The target was SsrA-binding protein, with the sequence: MKSISENREARHLYEILETYECGIELKGTEVKSVRAGKVNLRDGFARFKNGELYLLNVHISPHETASTYFNHDPRRSRRLLMHRAELRKLVGKVNQKGLSLVPLKMYFKGDWVKVLIGLGQGKKLHDKRQTLKERQEKREMERAVKHQD

The starting design was a 72-residue minibinder: DEEEEEEVSAEGQAAFARLKQLLQEAEEDADEELIERFLRVFRGYRRKFKGKGVQRRLQSLFIQFKRIISRQ

Structure prediction before any mutation:
Amino acid sequence: MKSISENREARHLYEILETYECGIELKGTEVKSVRAGKVNLRDGFARFKNGELYLLNVHISPHETASTYFNHDPRRSRRLLMHRAELRKLVGKVNQKGLSLVPLKMYFKGDWVKVLIGLGQGKKLHDKRQTLKERQEKREMERAVKHQD
Amino acid sequence: DEEEEEEVSAEGQAAFARLKQLLQEAEEDADEELIERFLRVFRGYRRKFKGKGVQRRLQSLFIQFKRIISRQ
């Protein structure tokens, strides 16, 4: 198993509940870039469309010598490949609890490129403005109770 | 102890408002064009604004976006 790219930010942003190893459909112009590790998983995510799973917003660098016509769109959506039974199970889980599917890493398994997809719940990021608003509302409510006269 | 507050420019405030508007549009129905527009705008702001607080808020909005479109 040989690592191609990792998404360390995703593990900070999400509590990862489950993981799924997927294949990925690549264009021929993408293969050399993938072997060179020219893949950025940051801010990537997966979603279902027409019963299939797609990986969005992942950057794979253009082929150095290919023309624009023959090259790939670096951030095109790409189909993820997994067993049908697993796919059905995953659909149900994603729909139920506001969970997200994020790429954790990309690697070679033999001659095949695999993507580890994490099913995760977004951690409570401290939005200081929202936290301050909640504290202010709590304080205002407490003041109203104490100063009712 | 109060949490650290980071200064957000008028430009940063406008960026958050623009992304929030796209989130509201996505709540009804997010087609491919809307998703691509959000992602393009989000990537631009991630590159442009470097503050730790701005980056955390951008990621919070992105998490909300992903949650909204996964329900569709």
């Amino acid at each position: 198993m040989k690592s191609i790219s990792e998404n360390r930010e995703a593990r900070h942003l999400y509590e990862i509940l489950e993981t799924y190893e997927c294949g990925i459909e690549l264009k021929g112009t993408e293969v050399k870039s993938v072997r060179a590790g020219k893949v950025n998983l940051r801010d990537g995510f997966a979603r279902f469309k027409n019963g299939e799973l797609y990986l969005l917003n992942v950057h794979i660098s253009p082929h150095e010598t290919a023309s624009t016509y023959f090259n790939h769109d670096p951030r095109r959506s790409r189909r993820l490949l997994m067993h049908r039974a697993e796919l059905r199970k995953l659909v149900g889980k994603v729909n139920q609890k506001g969970l997200s599917l994020v790429p954790l890493k990309m690697y070679f398994k033999g001659d095949w490129v695999k993507v580890l997809i994490g099913l995760g719940q977004g951690k409570k990021l401290h939005d200081k403005r929202q936290t301050l608003k909640e504290r202010q509302e709590k304080r205002e409510m407490e003041r109203a109770v104490k100063h009712q006269d | 102890d109060e949490e650290e507050e980071e200064e957000v420019s008028a430009e940063g405030q406008a960026a958050f408002a623009r992304l929030k508007q796209l989130l509201q549009e996505a709540e009804e129905d997010a087609d491919e064009e809307l998703i691509e527009r959000f992602l393009r705008v989000f990537r631009g702001y991630r590159r442009k604004f470097k503050g730790k607080g701005v980056q955390r808020r951008l990621q919070s909005l992105f998490i909300q976006f992903k949650r909204i479109i996964s329900r569709q």

Every effect reported here rests on how a model rated the interface of a predicted complex, so structures and outcomes alike were computed, not measured.

The first variant carried R67A in binder helix 3, where the arginine had rested against target G98. The predicted effect was positive, and this variant became the reference. Alanine kept the G98 contact and added a backbone hydrogen bond to target S100. Binder I69 gained contact with target R47, while some contacts with target D43 and E9 were lost. A small side chain probably let the helix settle closer to the target's loop.

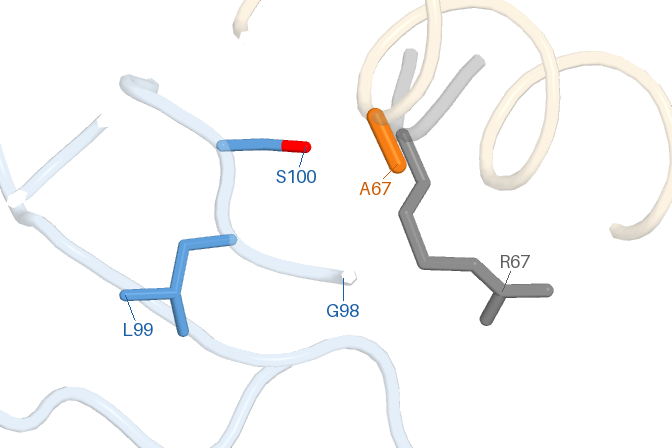
R67A beside target G98 and S100, with the old side chain gray, the new one orange and target residues blue. Only one of the repeated predictions is pictured each time, with dashes for its possible hydrogen bonds; only those that persist from model to model count as bonds in the text.

K66R replaced a helix 3 lysine that hydrogen-bonded to target Y14 and lay against F45. The predicted effect was neutral, leaving the reference unchanged. Arginine preserved both contacts and added a salt bridge to target D43 and a hydrogen bond to the backbone of target R42. The cost of ordering and desolvating these polar groups may have offset their value.

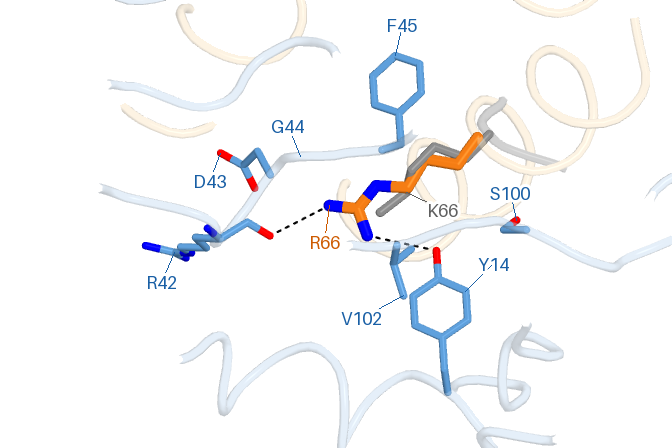
K66R with target Y14, R42, D43 and F45.

In helix 2, R46K altered an arginine that paired with target D43 while lying near the like charge of target R42. No appreciable effect was predicted, and the arginine stayed. Lysine kept the salt bridge without the close approach to R42, suggesting that either cation could serve.

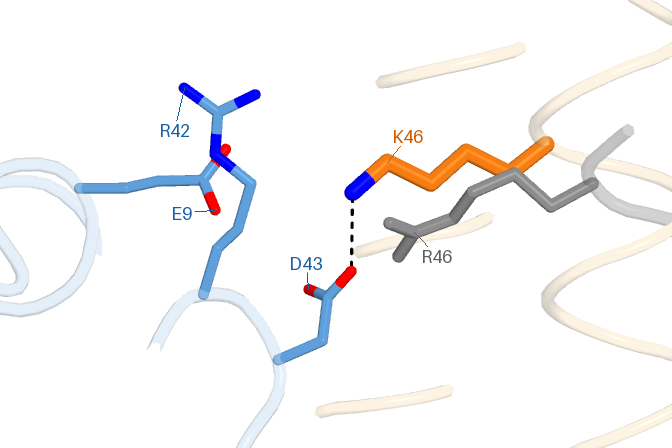
R46K near target E9, R42 and D43.

R43V, I63L and A67G were made together. Binder R43, in helix 2, had hydrogen-bonded to target N57 and lain against R75; binder I63 had touched target L13, Y14 and L125; and binder A67 had met target G98 and S100. The combination had a negative predicted effect and was dropped. In a shifted pose, valine retained only target R75, leucine only Y14, and glycine no steady partner. Lost hydrogen bonds, poorer packing or a more flexible helix could each have contributed.

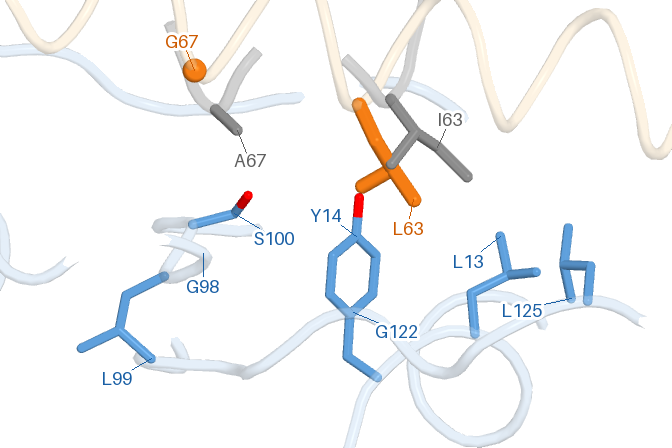
I63L and A67G with target L13, Y14, G98, S100 and L125.

L39F put an aromatic ring in helix 2, where leucine had nestled against target F45 and N57. Here the predicted effect was negative, so leucine remained. Phenylalanine touched the same partners, leaving the decline unexplained by contacts alone, though its larger, flatter shape may have fitted less well.

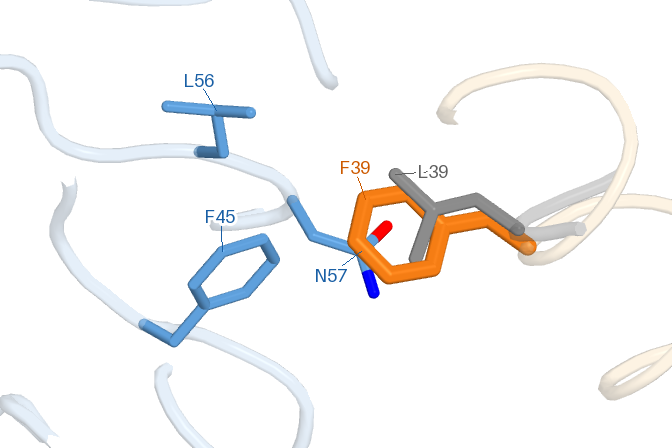
L39F against target F45, L56 and N57.

R71E reversed a charge near the end of helix 3, where arginine had lain along target K97. The predicted effect was strongly negative, and the variant was discarded. It could not be placed on the target with confidence. Simple charge pairing would have favored glutamate beside lysine, so the original contact offered no clear explanation.

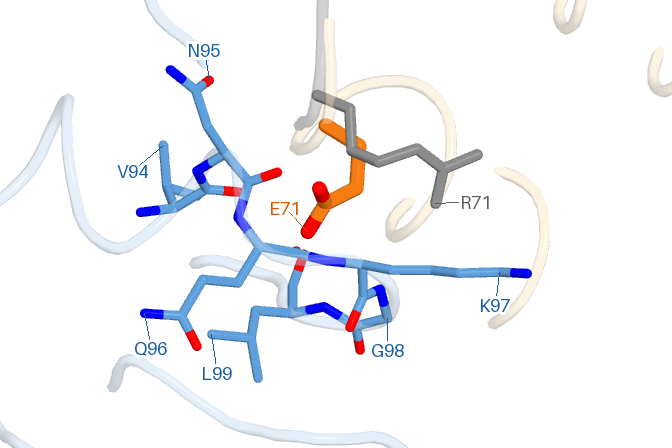
R71E laid onto the reference pose, near target Q96, K97 and G98.

S60I enlarged a helix 3 serine that only grazed target L125. With a neutral predicted effect, it was not carried forward. Isoleucine did pack against L125, but a hydrophobic contact with this loop was perhaps too exposed to matter.

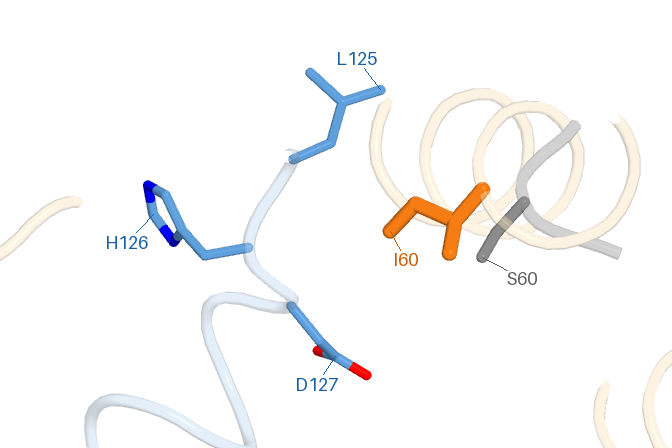
S60I beside target L125, H126 and D127.

L39R introduced a charge in place of the leucine touching target F45 and N57. A strongly negative effect was predicted, and the reference stood. No reliable pose emerged. Together with the phenylalanine result, this suggested a site suited to a medium-sized aliphatic side chain, where a charge would be costly to bury.

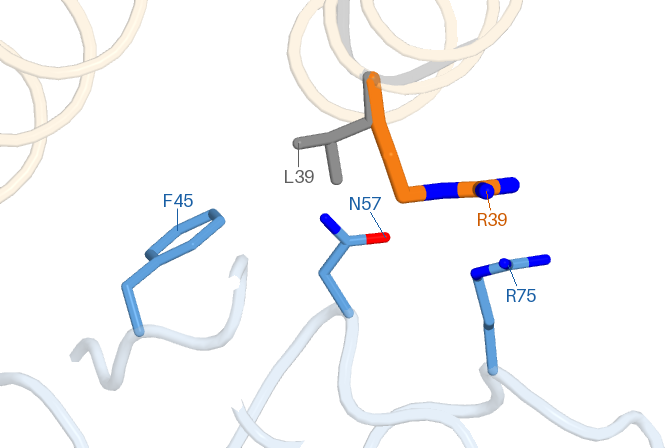
L39R laid onto the reference pose, with target F45, N57 and R75.

Q59Y changed a helix 3 glutamine that contacted target L13 and L125. Its predicted effect was negative, and it was set aside. Tyrosine kept L13 and formed hydrogen bonds to target R42 and D43, but it left L125 and the binder moved. Accommodating the ring may have cost more than the new bonds returned.

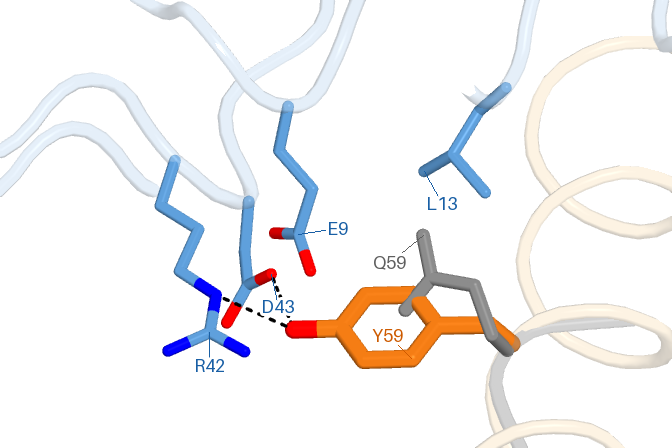
Q59Y with target L13, R42 and D43, the old binder laid onto the new pose.

Another variant combined L39M, R46L and S70D. Binder L39 had touched target F45 and N57, and binder R46 had paired with target D43. Binder S70, in helix 3, had only brushed target A46, V94, L99, S100 and L101. Their joint predicted effect was strongly negative, and none was kept. The binder's placement became uncertain. Losing the salt bridge and putting a carboxylate among nonpolar residues were both plausible causes, but no single replacement could be blamed.

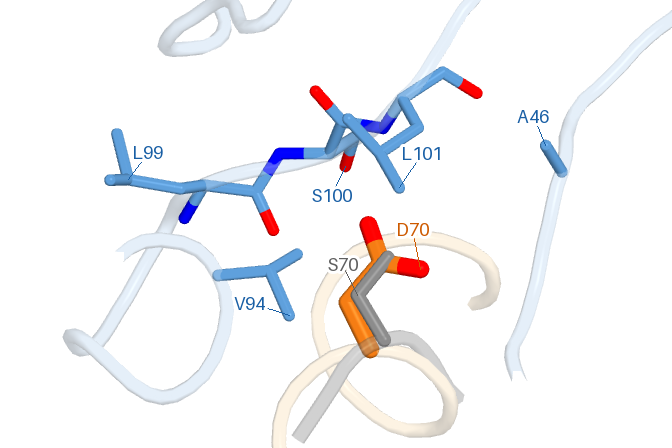
S70D laid onto the reference pose, among target A46, V94, L99, S100 and L101.

Q59I substituted a branched hydrocarbon for the glutamine next to target L13 and L125. The predicted effect was negligible, and glutamine was retained. Isoleucine held both contacts, which implied that this position did not need a polar group and accepted a moderate side chain more readily than tyrosine.

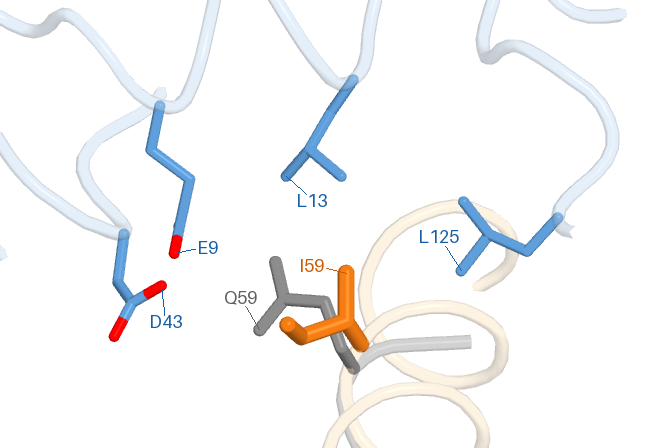
Q59I with target L13, D43 and L125.

S70L replaced the serine that lay just within reach of target A46, V94, L99, S100 and L101. The predicted effect was strongly positive, making this variant, which also carried R67A, the reference. Leucine packed against target F48, V94, L99, S100 and L101. It apparently filled a hydrophobic pocket that serine had left largely empty, a reading also consistent with the fate of the aspartate-containing variant.

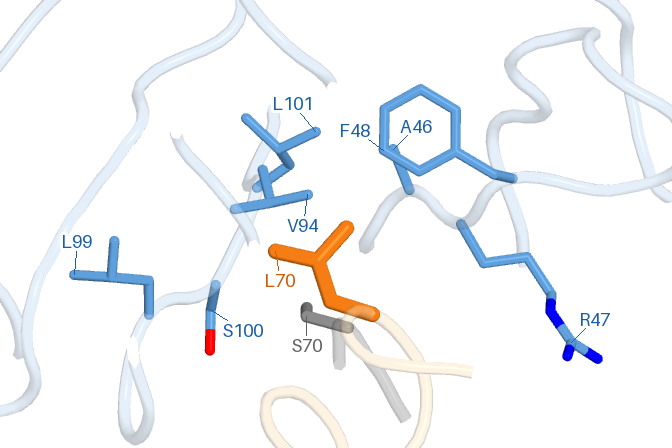
S70L among target F48, V94, L99, S100 and L101.

E32D, F65M and K66Q came as a set. Binder E32, in helix 2, had made marginal contact with target K49, as had binder F65, in helix 3, with target F45. Binder K66 had engaged target Y14 and F45. A positive effect was predicted, and all three entered the reference. Aspartate formed a salt bridge with K49, while methionine had no steady target partner. Glutamine kept the lysine's contacts and also lay against target S100, hydrogen-bonding to it. Either new polar interaction could have helped, but the contributions were not separated.

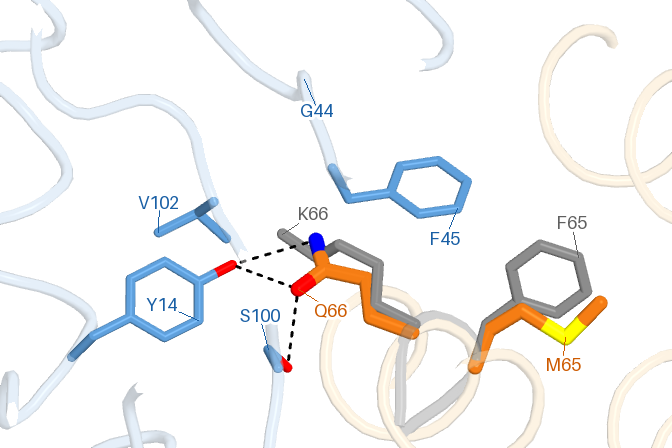
K66Q and F65M with target Y14, F45 and S100.

R46K was then made in this reference, where the arginine still paired with target D43 near R42. The predicted effect was neutral, and the replacement was not adopted. Lysine kept the salt bridge and this time remained near R42, again suggesting that the two cations were interchangeable.

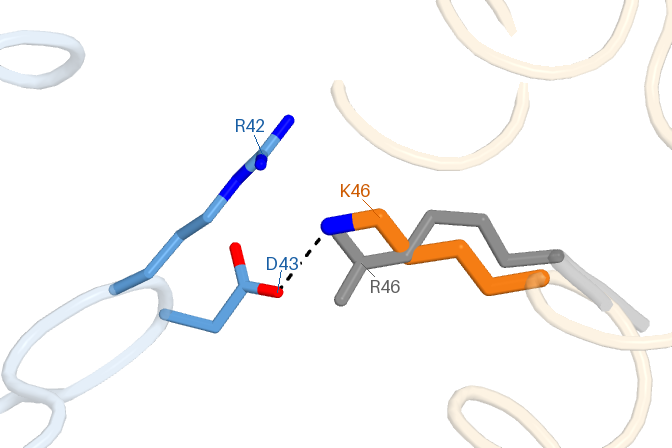
R46K beside target R42 and D43.

E28P placed proline in helix 1, at a glutamate with no persistent target contact. The predicted effect proved strongly negative, so glutamate stayed. No dependable pose was obtained. Proline lacks the backbone amide hydrogen that a helix uses, and it may have distorted the approach to the following loop, where binder A30 made a backbone hydrogen bond to target R47.

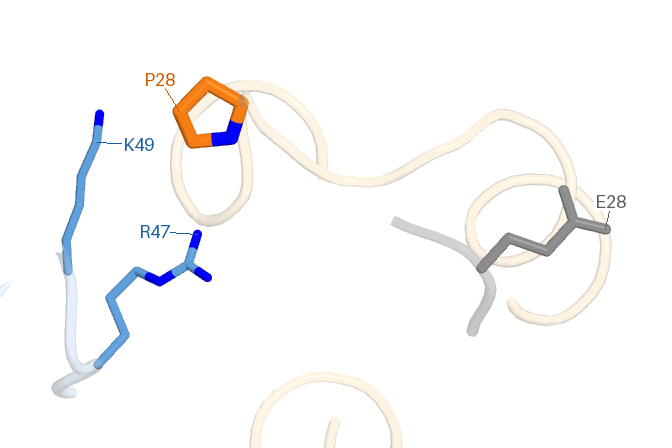
E28P laid onto the reference pose, with target R47 and K49.

E3D and R37E were combined with R46K. Neither binder E3, in a loop, nor R37, in helix 2, had steadily touched the target, whereas binder R46 had paired with target D43. The net predicted effect was neutral, and the reference was retained. Although the pose shifted, lysine maintained the salt bridge and the other two positions remained out of contact, which probably explained the tolerance.

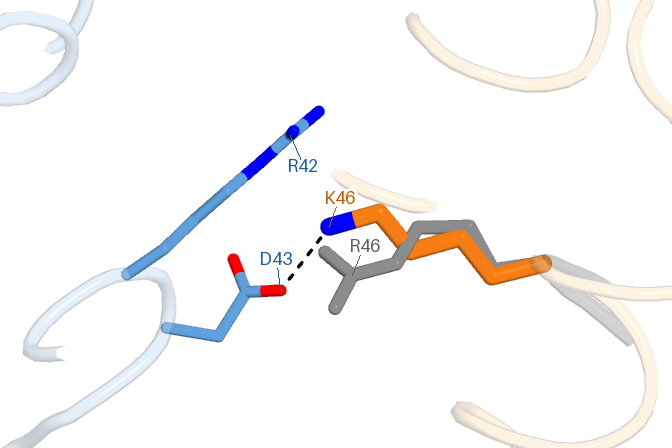
R46K with target R42 and D43, the old binder laid onto the new pose.

Q66A shortened the glutamine that hydrogen-bonded to target Y14 and S100 and rested on F45. This had a strongly negative predicted effect and was rejected. The complex could no longer be modelled confidently. Since lysine, arginine and glutamine had all reached Y14 and F45, the position appeared to require a long side chain with a hydrogen-bonding tip.

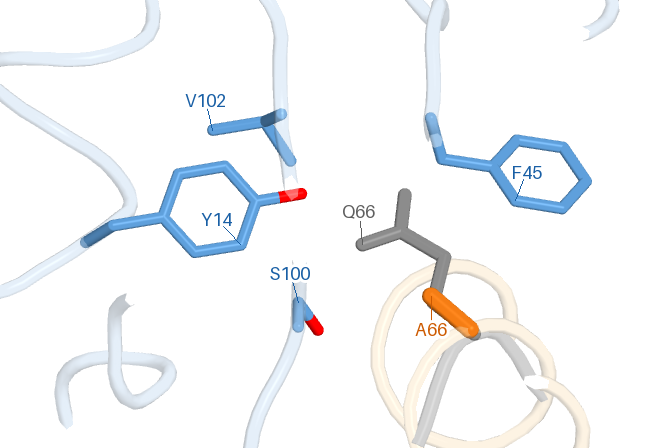
Q66A laid onto the reference pose, with target Y14, F45 and S100.

L70H exchanged the leucine surrounded by target F48, V94, L99, S100 and L101 for histidine. The predicted effect was strongly negative, and leucine was kept. Histidine touched only target R47 and V94, and as the binder shifted, its A30 and I35 lost their hold on R47. The polar, planar ring probably could not fill the pocket as leucine had.

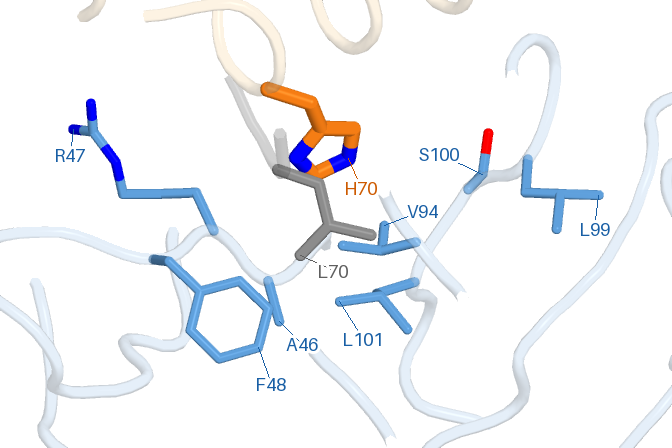
L70H with target R47, F48, V94, L99 and L101.

The best design overall carried E32D, F65M, K66Q, R67A and S70L, whose combined predicted effect relative to the start was strongly positive. Its interface was modelled with confidence, and its sequence was: DEEEEEEVSAEGQAAFARLKQLLQEAEEDADDELIERFLRVFRGYRRKFKGKGVQRRLQSLFIQMQAIILRQ

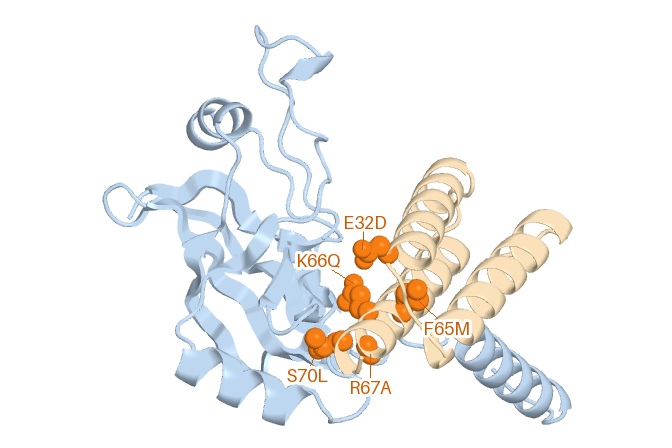
The final complex, with the target pale blue, the binder pale orange and side chains differing from the start as orange spheres.

For this target, the predictions favored a binder anchored by helix 3. The clearest gain came from leucine at binder position 70, in the pocket lined by target F48, V94, L99 and L101. Nearby, they favored alanine at 67 against target G98, and a long polar side chain at 66 reaching target Y14 and, in glutamine's case, S100. Binder L39, F62 and I69 covered target F45, with leucine preferred among the residues tried at 39. Around this core, either arginine or lysine at binder position 46 paired with target D43, binder D32 paired with target K49, and binder R43 hydrogen-bonded to target N57, although the separate value of these polar contacts was not established.

The predictions disfavored polar or charged residues at binder position 70, a charge at 39, aromatic bulk at 39 or 59, truncation at 66, glutamate at 71 and proline at 28. Added contacts, such as isoleucine at 60 against target L125, did not by themselves improve predicted binding. What counted most was a nonpolar side chain that fitted the target's pocket, with the neighboring hydrogen bonds and the binder's helices left intact.